Engineer: What surface of the target, a helix-turn-helix domain protein from Planctopirus limnophila, does our 70-residue minibinder cover?

Target: MKPNELPEVFSRNLKAARQRAGMSQRKLAEITGCSFASVCRWETGRESPNLTTIVKLAEGLQVPPEALLTNFGFEMLQPISA

Starting binder: SERQRRNNRQLLELLRAAREFARLGPDREGVKAYVRQLFEDDPELYAGVDEEEFTELMLAIVRRIRAAAA

Folding the sequences together gives this model.
């Protein structure tokens, strides 16, 4: 993966997981303790959060954190507990 | 920003290494040793990063890459 593709991959996966869960950006920020501004920025595809934040987002979205970081698309997500 | 560049470098190395380990076959102890060496070689880049969390995420990515290739 090229360096500039990582924020785009993350933004697409984050948006897909959030929309699949039926959450607004504000709701996701609320349940994860992230700022609304940060969630908006991450979904623009211009930056990525740190690892700890990625784990918090994944927990709030009930997806494995690696599903937010890979090119395999949201439909290949497997919950860790499933 | 400087923090963003560090975050990007951390994540890119995570994915790069996971792809290499996916080719070579999963080896938990090998990944753990690699991550420990990585953190020792560049402590500033990985300052504040949990080594165990980084290792486990790398292993999870390796498993996902291999599953997609199967």
């Amino acid at each position: 993966m090229k360096p500039n593709e990582l924020p785009e991959v993350f933004s697409r996966n984050l948006k897909a997981a959030r929309q699949r869960a039926g959450m607004s950006q504000r709701k996701l920020a609320e349940i994860t303790g992230c700022s609304f501004a940060s969630v908006c920025r991450w979904e623009t595809g211009r930056e990525s959060p740190n690892l700890t934040t990625i784990v918090k987002l994944a927990e709030g979205l009930q997806v494995p954190p690696e599903a937010l970081l890979t090119n395999f698309g949201f439909e290949m997500l497997q919950p860790i507990s499933a | 920003s400087e923090r963003q560049r560090r975050n990007n470098r951390q994540l890119l190395e995570l994915l790069r290494a996971a792809r290499e380990f996916a080719r070579l076959g999963p080896d938990r102890e090998g990944v753990k040793a690699y991550v420990r060496q990585l953190f020792e070689d560049d402590p500033e880049l990985y300052a504040g990063v949990d080594e165990e969390e980084f290792t486990e995420l790398m292993l999870a990515i390796v498993r996902r890459i291999r599953a997609a290739a199967a």

Analyst: Binder helices 1 and 3 cover a hydrophobic patch formed by target Leu6, Leu51, Ile54, Val55 and Leu69, bordered by the Glu47–Asn50 loop and by Glu66 and Phe72. All structures and binding outcomes here are computed predictions, with no assay behind them.

Engineer: Each step modifies the template, our best design so far. What does Arg19→His/Ala60→Glu do?

Analyst: It is predicted to weaken binding, and the complex cannot be modelled reliably. Binder Arg19 only grazes target Met1, while Ala60 lies against target Glu66. A glutamate there might repel that acid, though the replacements are not separated.

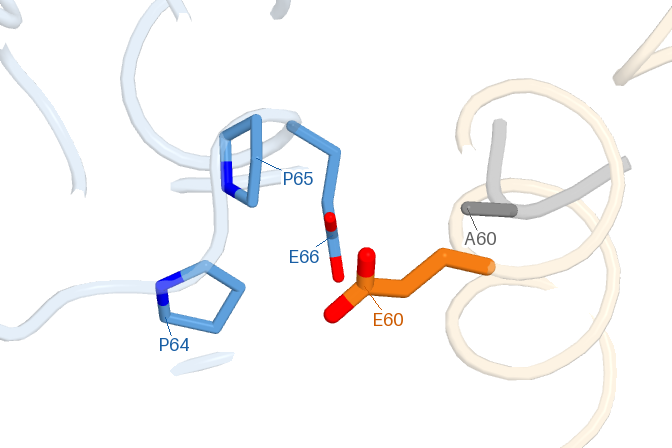
Ala60→Glu near target Pro64, Pro65 and Glu66, with the old side chain gray, the new one orange and target residues blue. Throughout, dashed lines are the polar contacts of just the one model drawn; the text follows the consensus of the predictions, so the two can differ.

Engineer: And Leu57→Val, in helix 3?

Analyst: Predicted binding is greatly improved, and this becomes the template. The leucine touches target Pro65, Glu66 and Leu69, whereas valine meets Leu51. Binder Arg64 also leaves target Ala67. The shorter hydrophobic side chain probably lets the helix settle better against the patch.

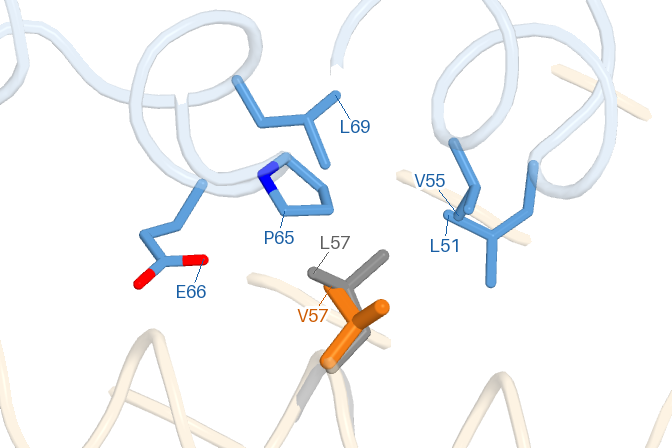
Leu57→Val with target Leu51, Pro65, Glu66 and Leu69.

Engineer: What about Leu11→Phe/Leu12→Ile/Arg19→Tyr/Ile61→Tyr?

Analyst: That is expected to reduce affinity sharply, with no dependable placement of the binder. In the template, Leu11 nestles among target Leu6, Leu51 and Ile54, and Ile61 meets target Glu66 and Thr70. Aromatic rings may crowd these sites.

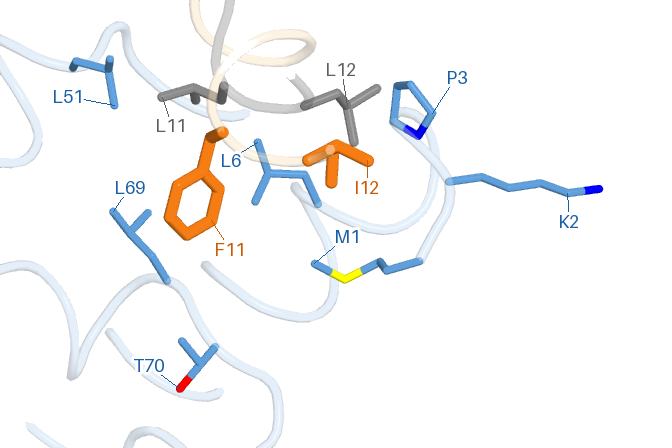
Leu11→Phe and Leu12→Ile with target Pro3, Leu6 and Leu51.

Engineer: How does Glu53→Tyr fare, in helix 3?

Analyst: Predicted binding is much weaker. The glutamate hydrogen-bonds to target Thr52 and rests against Val55. Tyrosine touches target Leu51 and Thr52 but loses both that bond and Val55, suggesting a poor fit for the ring. New hydrogen bonds from helix 1 to the target loop do not compensate.

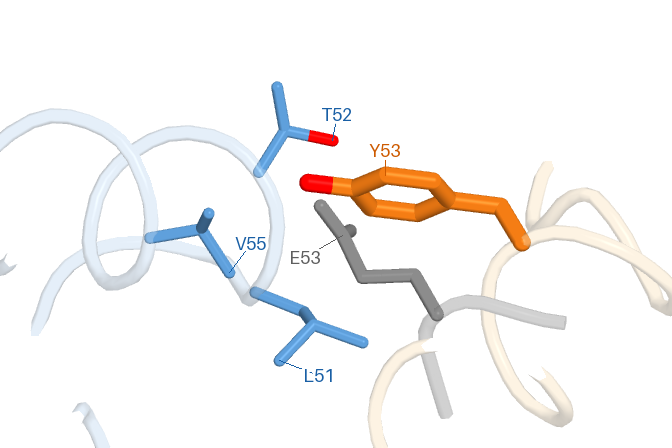
Glu53→Tyr with target Leu51, Thr52 and Val55.

Engineer: And Arg19→Leu/Phe54→Arg/Ile61→Val/Ile65→Gln?

Analyst: The set is predicted to be strongly deleterious, and the binding mode is uncertain. Binder Phe54 and Ile65 normally meet target Leu51 and Phe72. Putting charged or polar groups against those hydrophobic partners is a plausible cost.

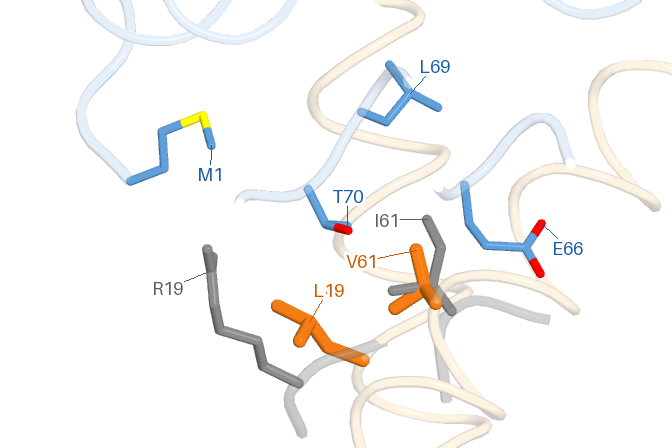
Ile61→Val and Arg19→Leu, overlaid on the template's pose, with target Met1, Glu66 and Thr70.

Engineer: What happens with Leu14→Glu/Glu53→Lys?

Analyst: Predicted binding is greatly reduced, with no trustworthy complex to inspect. Binder Leu14 skims target Leu51 and Leu69, an unwelcoming place for a charge, and lysine cannot accept a hydrogen bond from target Thr52 as glutamate can. Either could matter.

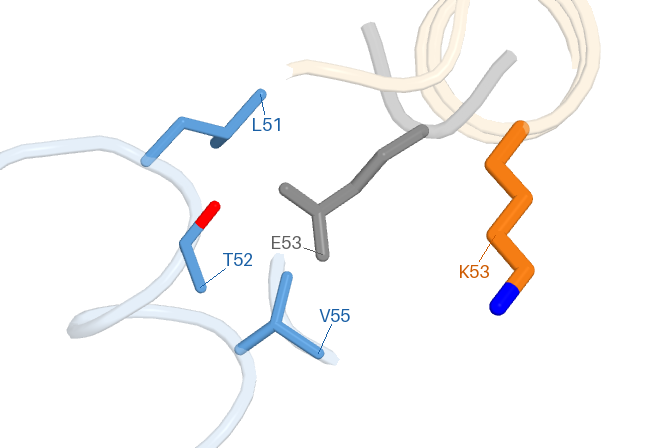
Glu53→Lys, overlaid on the template's pose, with target Leu51, Thr52 and Val55.

Engineer: How about Gln4→Tyr/Leu11→Ile/Val57→Tyr/Arg64→Ser?

Analyst: It is predicted to weaken binding severely, leaving the binder's position unresolved. Binder Leu11 and Val57 both meet target Leu51, so reshaping one and enlarging the other may spoil the fit. Serine may also be too short to copy Arg64's hydrogen bond to the target Phe72 backbone.

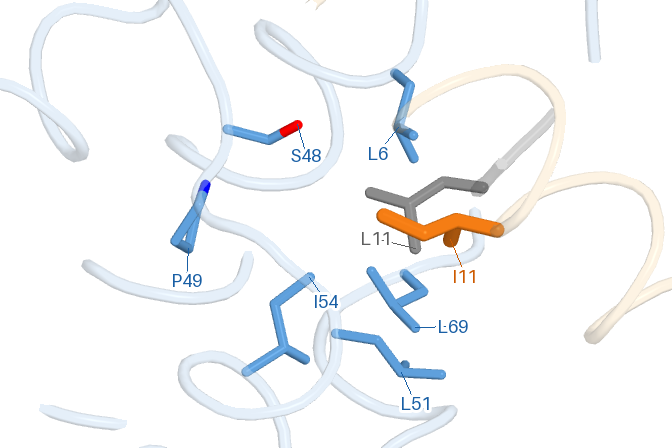
Leu11→Ile with target Leu6, Leu51 and Ile54.

Engineer: And Leu11→Tyr/Leu12→Met, both in helix 1?

Analyst: Expected affinity falls steeply, and no convincing complex emerges. These leucines flank target Leu6, with binder Leu12 also touching target Pro3. A bulky, polar-tipped tyrosine may suit the patch poorly, but methionine could contribute too.

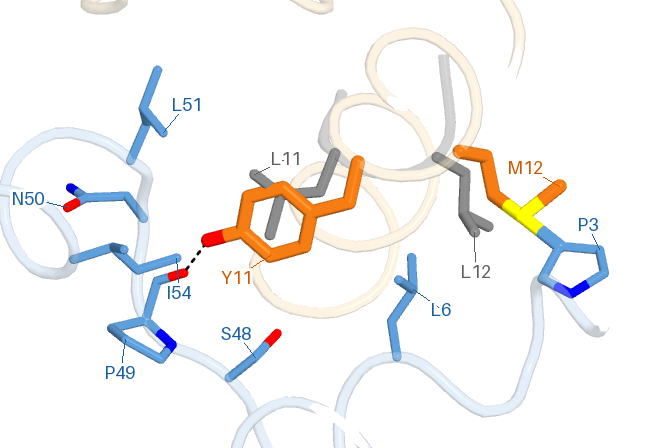
Leu11→Tyr and Leu12→Met with target Pro3, Leu6, Leu51 and Ile54.

Engineer: What does Leu12→Ile/Ala60→Asp give?

Analyst: Much weaker predicted binding. Isoleucine keeps target Pro3 and Leu6 and adds Met1, while aspartate gives up alanine's faint contact with target Glu66. Repulsion between the acids is possible, but the contacts do not explain so large a loss.

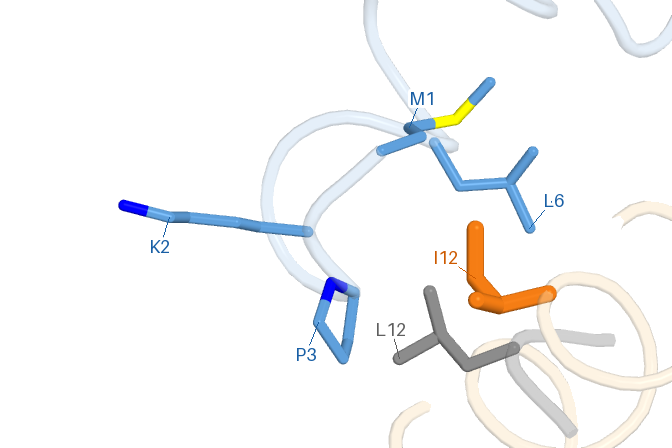
Leu12→Ile with target Met1, Pro3 and Leu6.

Engineer: And Asn8→Thr/Leu12→Thr/Leu15→Val/Asp27→Ser?

Analyst: This is expected to enhance affinity and becomes the template. Binder Thr8 settles against target Pro7, Thr12 merely brushes target Leu6, and Val15 trades target Met1 and Leu69 for Thr70. Ser27, in a binder loop, makes no lasting contact. Binder Glu53 gains target Leu51, while Arg64 leaves target Glu66. Less bulk on helix 1 may seat it better, though no replacement can be credited individually.

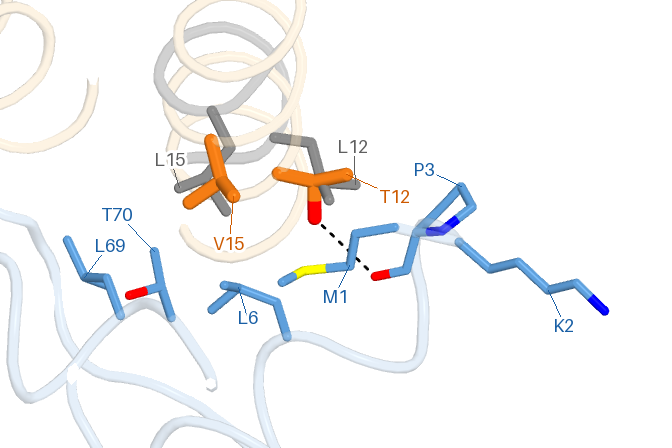
Leu15→Val and Leu12→Thr with target Met1, Pro3, Leu6, Leu69 and Thr70.

Engineer: What about Asn7→Gly/Leu14→Tyr/Arg19→Glu/Glu53→Asp?

Analyst: Predicted binding is far weaker, and the docking is unreliable. Glycine removes the side chain of Asn7, a residue hydrogen-bonded to the target Ser48 backbone, and may loosen the helix. Tyrosine could crowd target Leu51, and aspartate shortens the reach toward target Thr52 and Val55.

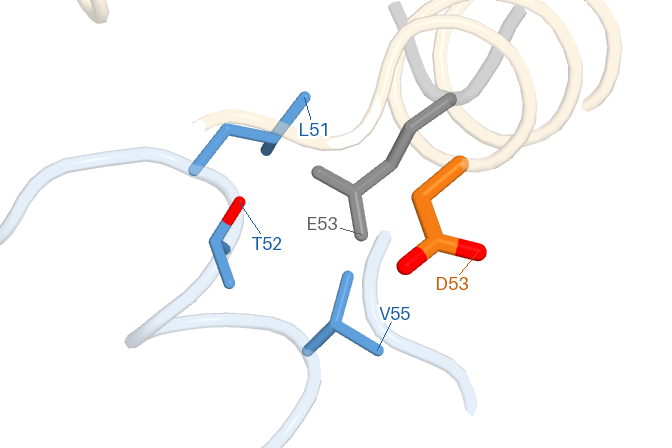
Glu53→Asp with target Leu51, Thr52 and Val55.

Engineer: And Glu53→Lys/Ala60→Trp/Arg64→Ile/Ala68→Tyr, along helix 3?

Analyst: They are predicted to be highly deleterious. Binder Trp60 and Ile64 reach target Pro64, and Tyr68 meets target Met76. However, Lys53 loses target Thr52 and Val55, and binder Leu14 and Ile61 lose target Leu51 and Thr70, respectively. The new peripheral contacts seem to come at the centre's expense.

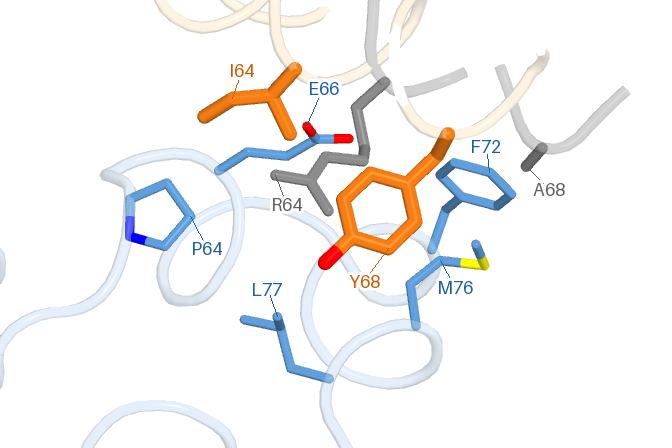
Arg64→Ile and Ala68→Tyr with target Pro64, Phe72 and Met76.

Engineer: How does Asn7→His/Glu53→Arg/Val57→Leu/Arg64→Lys compare?

Analyst: Predicted binding is reduced. Binder His7 and Arg53 lack the hydrogen bonds to target Ser48 and Thr52, and Lys64 keeps target Phe72 but not Met76. Leu57 returns to target Pro65, Glu66 and Leu69, while binder Leu11 and Leu14 also leave target Leu51. That fits the earlier preference for valine, without isolating it.

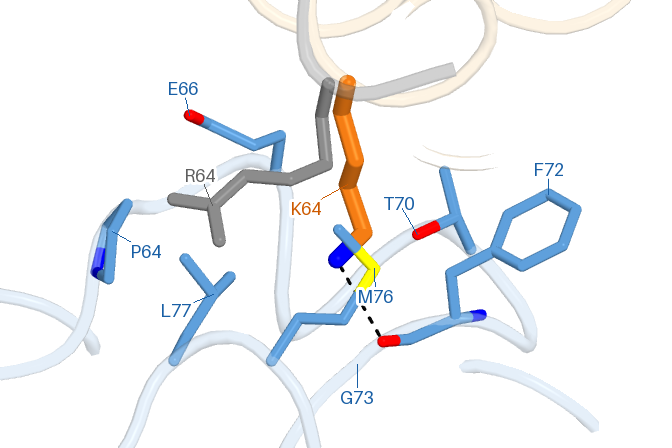
Arg64→Lys with target Glu66, Phe72 and Met76.

Engineer: And Ala17→Ser/Arg19→Met/Glu53→Leu/Ala68→Leu?

Analyst: Predicted binding is essentially unchanged, so the template stays. Binder Leu53 holds target Leu51 and Val55 without the Thr52 hydrogen bond. Met19 and Leu68 lean on target Phe72, which Arg64 leaves, and Ser17 has no stable partner. The added hydrophobic contacts bring no evident net gain.

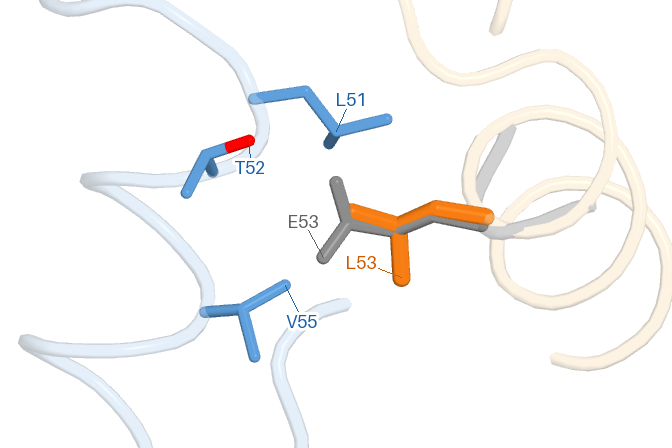
Glu53→Leu with target Leu51, Thr52 and Val55.

Engineer: What does Phe54→Met do, in helix 3?

Analyst: It is expected to reduce affinity. Both side chains touch target Leu51, so the contacts alone offer no explanation. The rigid ring may fill the space or support the binder's fold better than flexible methionine.

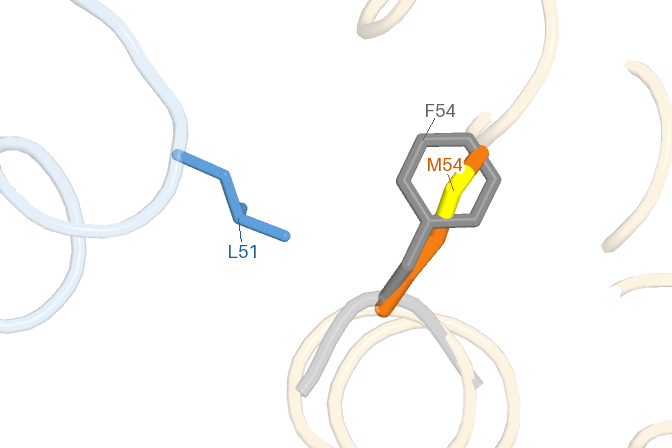
Phe54→Met with target Leu51.

Engineer: And Glu53→Asn?

Analyst: That is predicted to weaken binding greatly. Asparagine only grazes target Leu51 and Thr52, losing the hydrogen bond and Val55. Being short and polar, it probably supplies neither glutamate's reach nor leucine's hydrophobic surface.

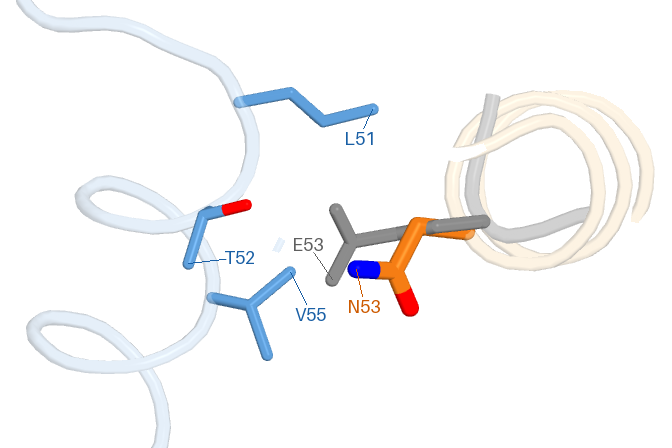
Glu53→Asn with target Leu51, Thr52 and Val55.

Engineer: How about Gln4→His/Leu11→Tyr?

Analyst: Predicted binding is much weaker. Both new residues hydrogen-bond to target Ser48, and Tyr11 also bonds to the target Pro49 backbone. Yet Tyr11 and binder Glu53 both lose target Leu51. Extra polar bonds apparently cannot make up for disturbing the hydrophobic centre.

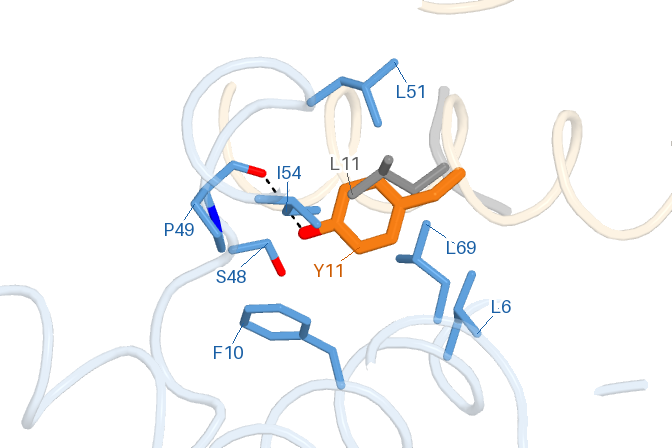
Leu11→Tyr with target Leu6, Ser48, Pro49, Leu51 and Ile54.

Engineer: And Gln4→Ser/Arg64→Lys?

Analyst: The pair is predicted to strengthen binding and becomes the template. Binder Ser4 keeps target Glu47 and adds a hydrogen bond to the Ser48 backbone, while binder Thr8 also bonds to target Ser48. Lys64 trades target Phe72 and Met76 for Glu66, whose charge it complements. Either replacement could be responsible.

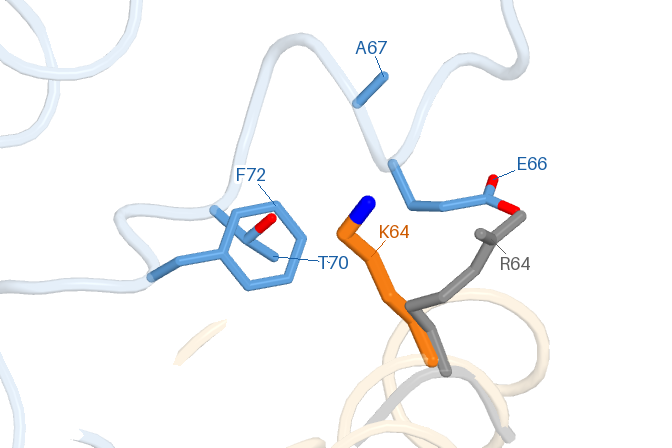
Arg64→Lys, with the old binder overlaid on the new pose, near target Glu66 and Phe72.

Engineer: What does Glu53→Leu do by itself?

Analyst: It is predicted to be neutral, so the template keeps glutamate. Leucine loses target Thr52 and its hydrogen bond but retains Leu51 and Val55. Hydrophobic contact seems able to stand in for that bond.

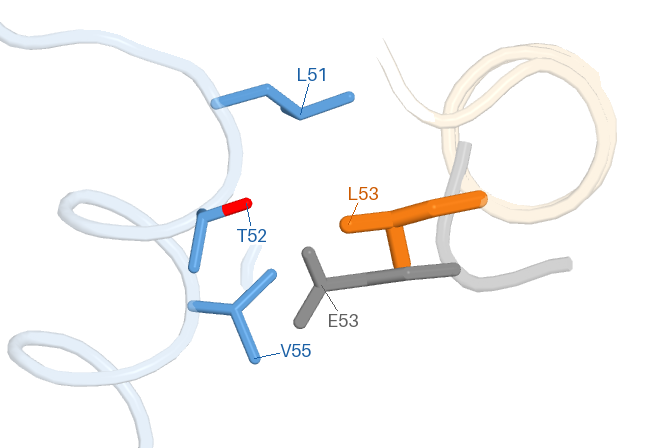
Glu53→Leu with target Leu51, Thr52 and Val55.

Engineer: Which design comes out best overall?

Analyst: The one carrying Gln4→Ser/Asn8→Thr/Leu12→Thr/Leu15→Val/Asp27→Ser/Leu57→Val/Arg64→Lys. Its predicted binding is far stronger than the starting binder's, and its interface is modelled with confidence.

Final binder: SERSRRNTRQLTELVRAAREFARLGPSREGVKAYVRQLFEDDPELYAGVDEEEFTEVMLAIVRKIRAAAA

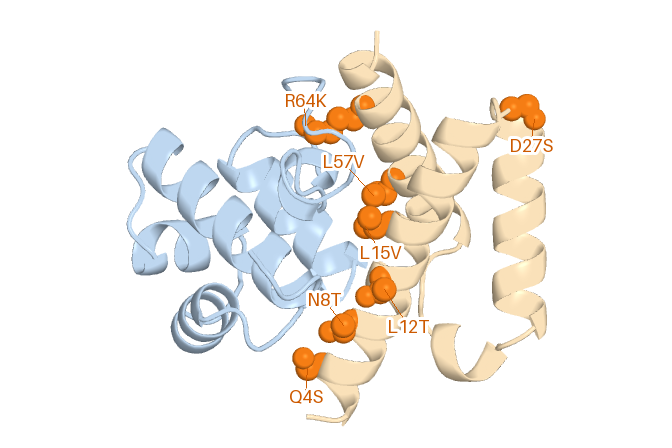
The final complex, with the target pale blue, the binder pale orange and side chains that differ from the start as orange spheres.

Engineer: So what does this target want from a binder?

Analyst: The predictions favor a close hydrophobic fit around target Leu51, supplied by binder Leu11, Leu14, Phe54 and Val57. Single replacements support valine over leucine at binder position 57 and phenylalanine over methionine at 54. Position 53 does best with glutamate or leucine, both of which reach target Leu51 and Val55, and poorly with tyrosine or asparagine.

Around that centre, they favor small polar residues, binder Ser4, Asn7 and Thr8, hydrogen-bonding to target Ser48, with binder Ile61 and Lys64 beside target Glu66. These preferences rest on combined replacements, as do the cautions: avoid aromatics at binder position 11, acids at 60, and charges at 14 or 54. Above all, avoid gaining contacts at the rim by giving up the fit around target Leu51.